Q: The target is protoporphyrinogen IX dehydrogenase [quinone] from Gammaproteobacteria: MKKILFIFSTTDGHTHKITQSIAADFADECDTTLKKVDDTTVEDLNLHHHIVIGASIRYGNHQPKLMKFIKNNRDVLVTKNAAFFSVNAVARKTEKNRPNTNPYVQKFIKKTGWIPKEVDVFAGVIDYPKYHFIDKHMIKFIMWITGGPTDTNGTFEFTDWERVKEFTKKLKASFSKE

The starting design is a 77-residue minibinder: SEEVMRRLEALRAMVEAEKAKAKAAGNPDEHEIIKFEKMLYFLSLVKPLEEAGDDDGSEEAIQEAEDAADEVLEYIL

Here is the predicted structure of the unmutated complex.
């Protein structure tokens, strides 16, 4: 039974949720292990040939601990059949929802110098109640001018779960080929 | 158009009040506010450029505003 390591860096739990969904599709066929990047060791990398890394954006960047982990372990990661996905707000836009059109995926590749075998990007969630007053109203204004949801009592998910399923199918095909 | 400008002016006032409050409190984190002001600046150019018949300039201002809005969202969300 193939062993797959899922590593995630999450801010609000949504990247974790996407990671869990992908891993669940493998659970009948593979031995799946999910770890926060904080808890992931070089030994974990050594024990797995198949690796999936998911990361969200906060303060305009993927988390520093995730970026450091990848840079410190790049020599090992390049020997693996590894995949990466980003979760970020601009991915809700059709013109920025692919790896080659999403600026945060391109920035990730440039900063790490690592190109995974499979790369993708997904939109996250706007959860208005959790934001401070000024942040909430800046988000509301941006949504209003772009035709998005503006109910500040609401939570709005932009994740295209069919695209998550398509990514998972690509992973299954890639991992079976080795 | 006049409703957009009215809302924009109200939001500018709210942003200015929050900047003053953050400055008075010694809070250094104004990054999202600066990006938001950049968005507002470019939005304010759209209508004047359209009225002047400068469609290329108006389209560029829209693109700059969208890029700035994306930066705000990625900083906050």
């Amino acid at each position: 039974m193939k062993k797959i390591l899922f590593i995630f860096s999450t801010t609000d739990g949504h990247t974790h949720k996407i990671t869990q969904s992908i891993a669940a599709d493998f659970a009948d066929e593979c031995d799946t292990t999910l770890k926060k990047v904080d808890d992931t060791t070089v030994e974990d990398l050594n024990l797995h040939h198949h690796i999936v890394i998911g990361a969200s954006i906060r303060y305009g960047n993927h988390q520093p601990k995730l970026m450091k982990f990848i840079k410190n372990n790049r020599d090992v990661l390049v020997t693996k059949n590894a995949a990466f996905f980003s979760v970020n707000a601009v991915a809700r836009k059709t013109e920025k929802n692919r790896p080659n059109t999403n600026p945060y995926v391109q920035k990730f590749i440039k900063k790490t110098g690592w190109i995974p075998k499979e790369v993708d990007v997904f939109a996250g969630v706007i959860d208005y109640p959790k934001y401070h007053f000024i942040d909430k109203h800046m988000i509301k204004f941006i949504m209003w001018i772009t035709g998005g949801p503006t109910d500040t009592n609401g939570t709005f998910e932009f994740t295209d779960w069919e695209r998550v399923k398509e990514f998972t199918k690509k992973l299954k095909a890639s991992f079976s080929k080795e | 158009s006049e409703e957009v400008m009215r809302r924009l002016e109200a939001l500018r006032a709210m942003v200015e009040a929050e900047k003053a409050k953050a400055k008075a409190a010694g809070n250094p984190d104004e990054h999202e506010i600066i990006k938001f002001e950049k968005m507002l600046y470019f939005l304010s150019l759209v209508k004047p450029l359209e009225e002047a018949g400068d469609d290329d300039g108006s389209e560029e201002a829209i693109q700059e505003a969208e890029d700035a809005a994306d930066e705000v969202l990625e900083y906050i969300l």

A: All structures and outcomes discussed here are computed predictions, plausible but untested by experiment.

Q: Binder L43, on helix 2, rests against target F141. What does L43K do?

A: Predicted binding is unchanged, so the starting design remains the reference for comparison. The lysine finds no lasting partner, and binder F36 also leaves target F141. Binder K35 gains a salt bridge to target D135, which may offset the loss.

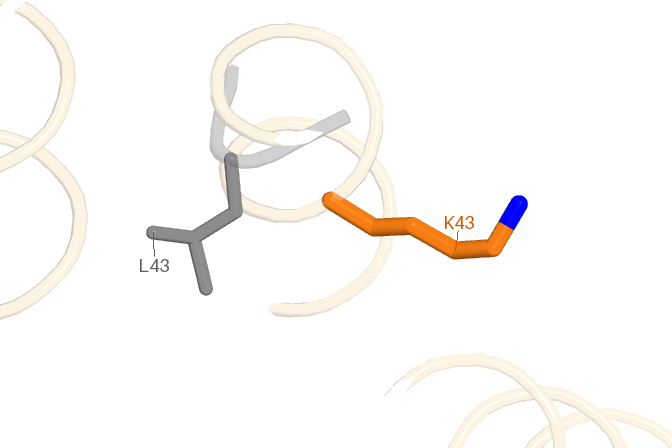
L43K, with the old binder overlaid on the new pose, the old side chain gray and the new one orange; target residues, blue in close-ups, are too distant to appear. These views use one predicted model apiece and draw its polar contacts as dashes; some don't hold up in repeat predictions, and the text doesn't count them.

Q: On helix 1, binder V15 grazes target I134, and binder E18 lies against it. What about V15I/E18Q?

A: The modelled interface holds level, and the reference stays. Q18 keeps the contact with target I134, while I15 only brushes target M138, so the pair seems to add little packing.

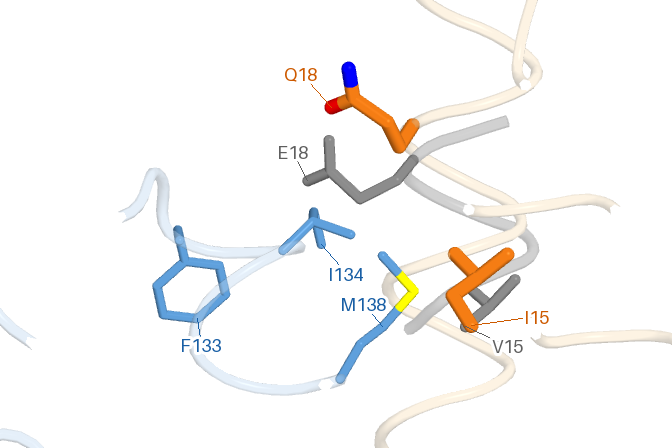
V15I/E18Q with target F133, I134 and M138.

Q: Binder E32 touches target M138 near the like-charged D135. Binder L73, on helix 3, nestles against target I139, I142 and M143. How does E32Y/L73W fare?

A: Predicted binding is far weaker, and the mutant cannot be placed reliably on the target. Tryptophan may be too bulky for the leucine's site, though the two mutations cannot be judged separately.

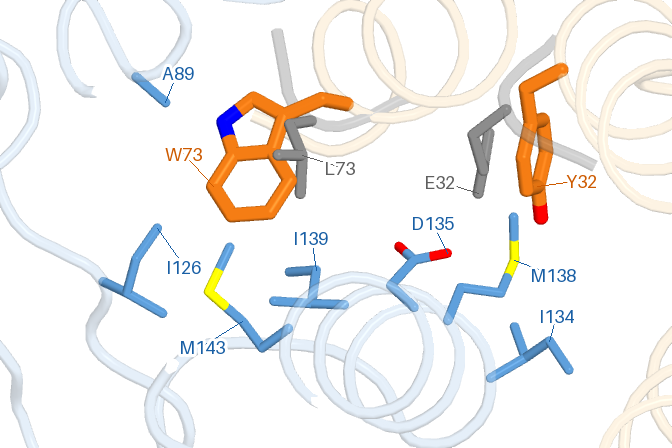
E32Y/L73W with target residues including D135, M138, I139 and M143.

Q: Binder L40, on helix 2, just reaches target F141. What happens with L40F?

A: The modelled interface deteriorates. The larger ring makes no stable contact with the target, and binder F36 loses its packing on target F141. The extra bulk may disturb neighbouring side chains.

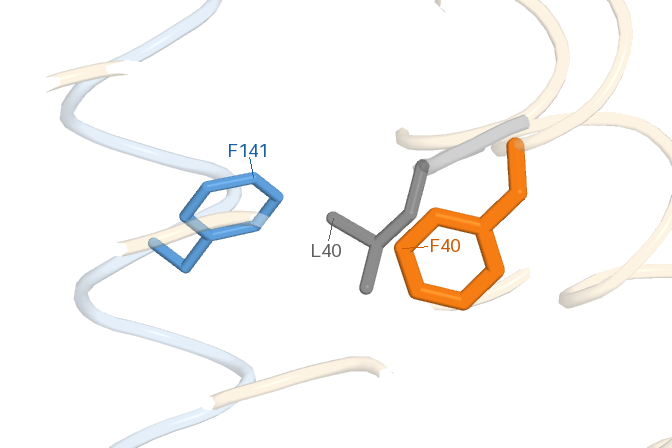
L40F with target F141.

Q: Binder F36 itself lies against target M138 and F141. What does F36V give?

A: Weaker predicted binding. Valine only skims target M138, and binder M39 loses target I142. The short side chain probably cannot cover this hydrophobic patch as the ring does.

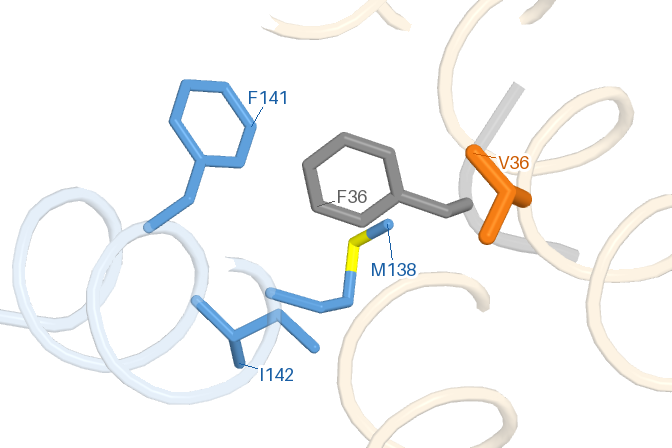
F36V with target M138, F141 and I142.

Q: On helix 3, binder E74 sits among target I57, N88, A89, V90 and Y104, hydrogen bonding to the backbone of G60, A89 and V90. Binder I76 contacts target Y131, D135, M138 and I139. And E74I/I76L?

A: Predicted binding is reduced. I74 keeps much of the packing but none of the hydrogen bonds, and L76 no longer reaches target Y131. Either the lost polar bonds or the altered shape at position 76 could be responsible.

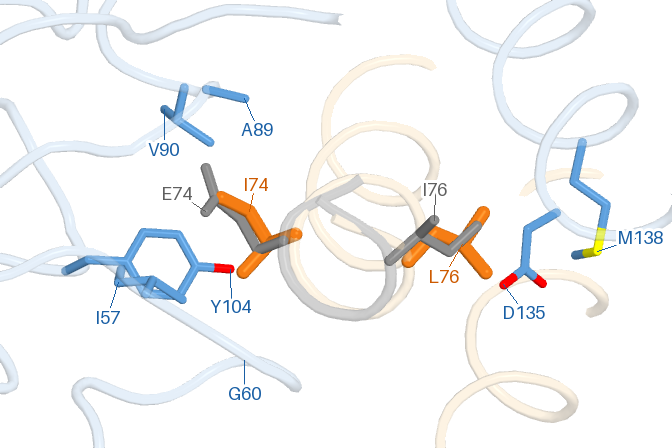
E74I/I76L with target residues including G60, A89, V90, D135 and M138.

Q: Binder E32 is near target D135, and binder E74 bonds to the target backbone. What follows from E32K/E74H?

A: There is no real change in predicted binding, and neither mutation is kept. K32 replaces a like-charge pairing with a salt bridge to target D135. H74 occupies the glutamate's site, hydrogen bonding to target Y104 and the backbone of Y59 and A89. Both mutations may be neutral, or their effects may cancel.

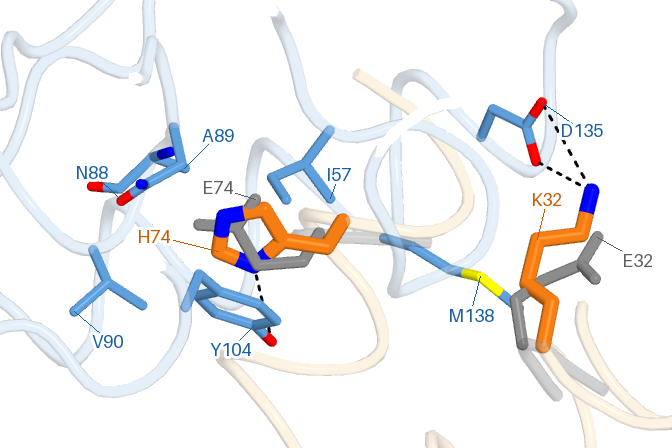
E32K/E74H with target residues including A89, Y104, D135 and M138.

Q: Binder I76 spans target Y131, D135, M138 and I139. How does I76R compare?

A: It weakens predicted binding. Arginine forms a salt bridge with target D135 and still touches M138, but gives up Y131 and I139. The charge pair apparently does not repay the lost hydrophobic packing.

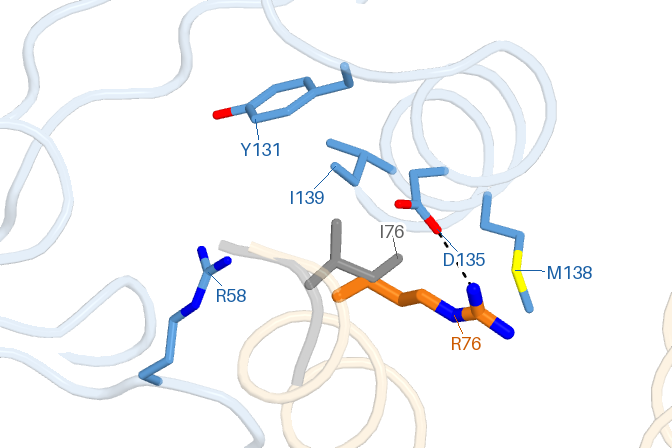
I76R with target R58, Y131, D135, M138 and I139.

Q: Binder E18 leans on target I134, and binder E32 on target M138. What about E18Y/E32H?

A: Predicted binding stays about the same, and the reference stands. Y18 covers both target I134 and M138, while H32 has no consistent partner. New salt bridges elsewhere may be balanced by lost packing on target F133, F141 and W144.

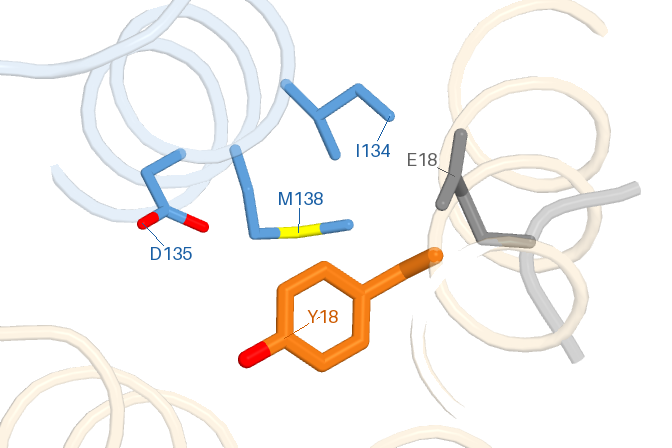
E18Y with target I134, D135 and M138, the old binder overlaid on the new pose.

Q: On helix 3, binder E66 grazes target K93. Binder D70 touches target V90 and forms salt bridges with K93 and K96. What does E66Q/D70P do?

A: The modelled interface deteriorates sharply. The binder takes a different pose, with Q66 against target Y59 and G60, and P70 against target Y59. Proline removes the charge that pairs with the lysines and may distort the helix, making it the likelier cause, although it is not tested alone.

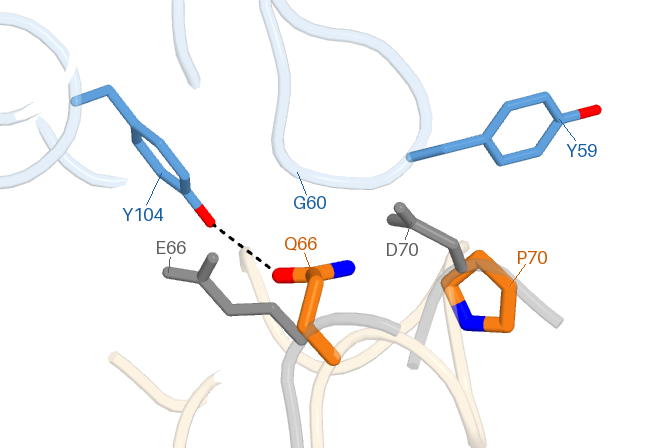
E66Q/D70P with target Y59, G60 and Y104, the old binder overlaid on the new pose.

Q: Binder L40 lightly contacts target F141, and binder Y75, on helix 3, rests on target Y59. How does L40V/Y75R turn out?

A: This mutant has reduced predicted binding. V40 has no lasting target contact, and R75 only brushes target Y59 and G60. Losing the aromatic packing is a plausible reason, but the smaller residue at position 40 may contribute.

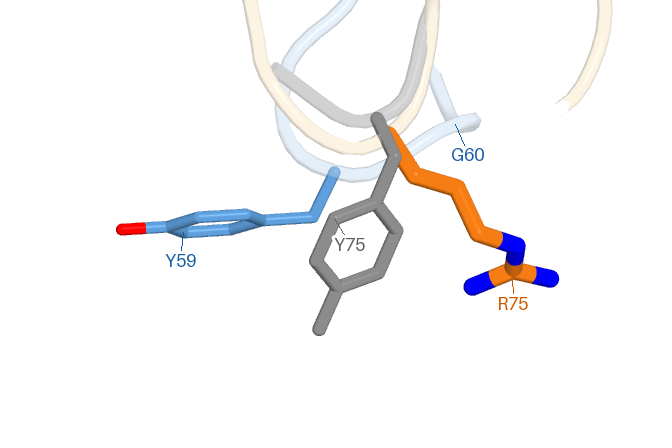
Y75R with target Y59 and G60.

Q: With binder L73 against target I139, I142 and M143, and binder Y75 against target Y59, what is the effect of L73K/Y75S?

A: Predicted binding is greatly reduced, and no dependable arrangement of the complex emerges. Putting a charge against a hydrophobic patch while removing an aromatic ring probably undermines this end of helix 3.

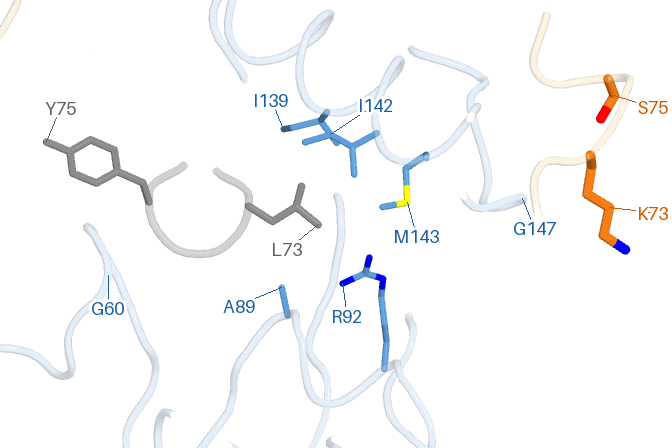
L73K/Y75S overlaid on the earlier design's pose, with target residues including G60, I139, I142 and M143.

Q: Binder I34, on helix 2, has no regular contact with the target. What does I34R bring?

A: Predicted binding is stronger, and this mutant becomes the reference. R34 has no regular target contact either. Elsewhere, binder A17 meets target I134, and binder K21 forms a salt bridge with target D135, whose like-charged neighbour is now binder E18 instead of E32. The effect may be indirect; the contacts do not clearly explain it.

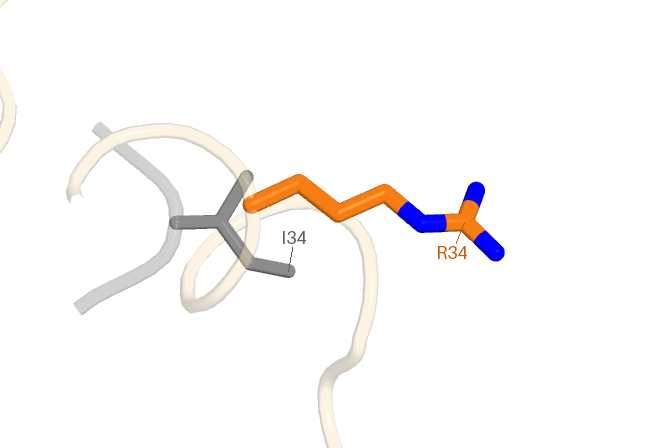
I34R, with the old binder overlaid on the new pose and no target residue near enough to draw.

Q: In this reference, binder L73 touches target A89, I139, I142 and M143, and binder Y75 still meets target Y59. What happens on adding L73E/Y75F?

A: The modelled interface deteriorates severely, leaving the binder's placement uncertain. Phenylalanine preserves the ring, so suspicion falls on burying a glutamate among hydrophobic residues. That fits the other mutants at position 73, though each carries a second mutation.

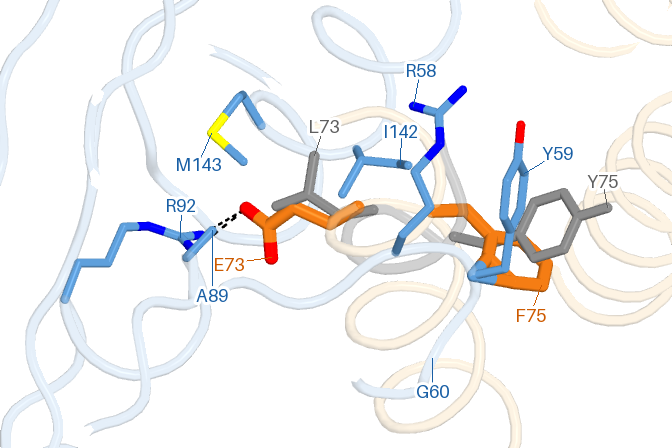
L73E/Y75F with target residues including Y59, A89, I142 and M143.

Q: Binder K35, on helix 2, has no stable target partner in the reference. Binder E74 contacts target N88, A89, V90 and Y104 and bonds to the backbone of G60, A89 and V90. What about K35Y/E74Q?

A: The modelled interface improves, and both mutations are carried forward. Y35 hydrogen bonds to target D135. Q74 keeps the packing, adds target I57, and trades the earlier hydrogen bonds for one between its own backbone and that of target Y59. Binder V4, R7 and L8 also come against target F141. A neutral amide may be easier to bury than a carboxylate, but neither mutation can be credited alone.

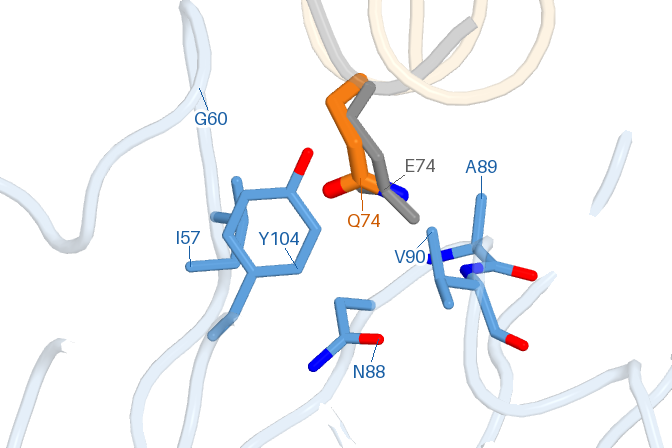
E74Q with target I57, G60, N88, A89, V90 and Y104.

Q: Which design is best overall?

A: The I34R/K35Y/E74Q mutant, with far stronger predicted binding than the start and a confidently modelled interface: SEEVMRRLEALRAMVEAEKAKAKAAGNPDEHEIRYFEKMLYFLSLVKPLEEAGDDDGSEEAIQEAEDAADEVLQYIL

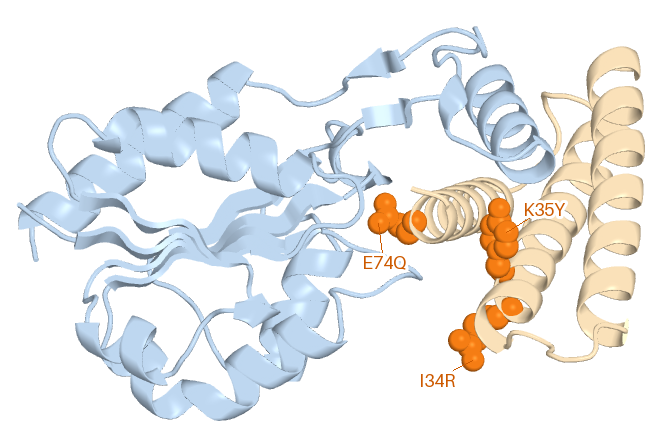
The final complex, with the target pale blue, the binder pale orange and the side chains of I34R/K35Y/E74Q as orange spheres.

Q: What does this target want from a binder?

A: The predictions favor broad hydrophobic cover of the target helix bearing I134, M138, I139, F141, I142 and W144. In the final design, binder V4, L8, L11 and M14 supply it from helix 1, M39, F42 and L43 from helix 2, and A69, V72, L73 and I76 from helix 3. Leucine at 73 and isoleucine at 76 appear especially well suited.

Around that patch, they favor an acidic binder residue at 70 facing target R92, K93 and K96, and an aromatic ring at 75 against target Y59. Binder position 74 seems to prefer a polar side chain that also packs. Glutamine there is favored together with tyrosine at 35, which reaches target D135. Arginine at binder position 34 helps without steadily touching the target.

The predictions argue against charge or great bulk at binder position 73 and proline at 70, although that evidence comes from paired mutations. Single mutations argue against shrinking binder F36, enlarging L40, or exchanging the packing of I76 for a salt bridge. A new charge pair with target D135 does not by itself ensure stronger predicted binding.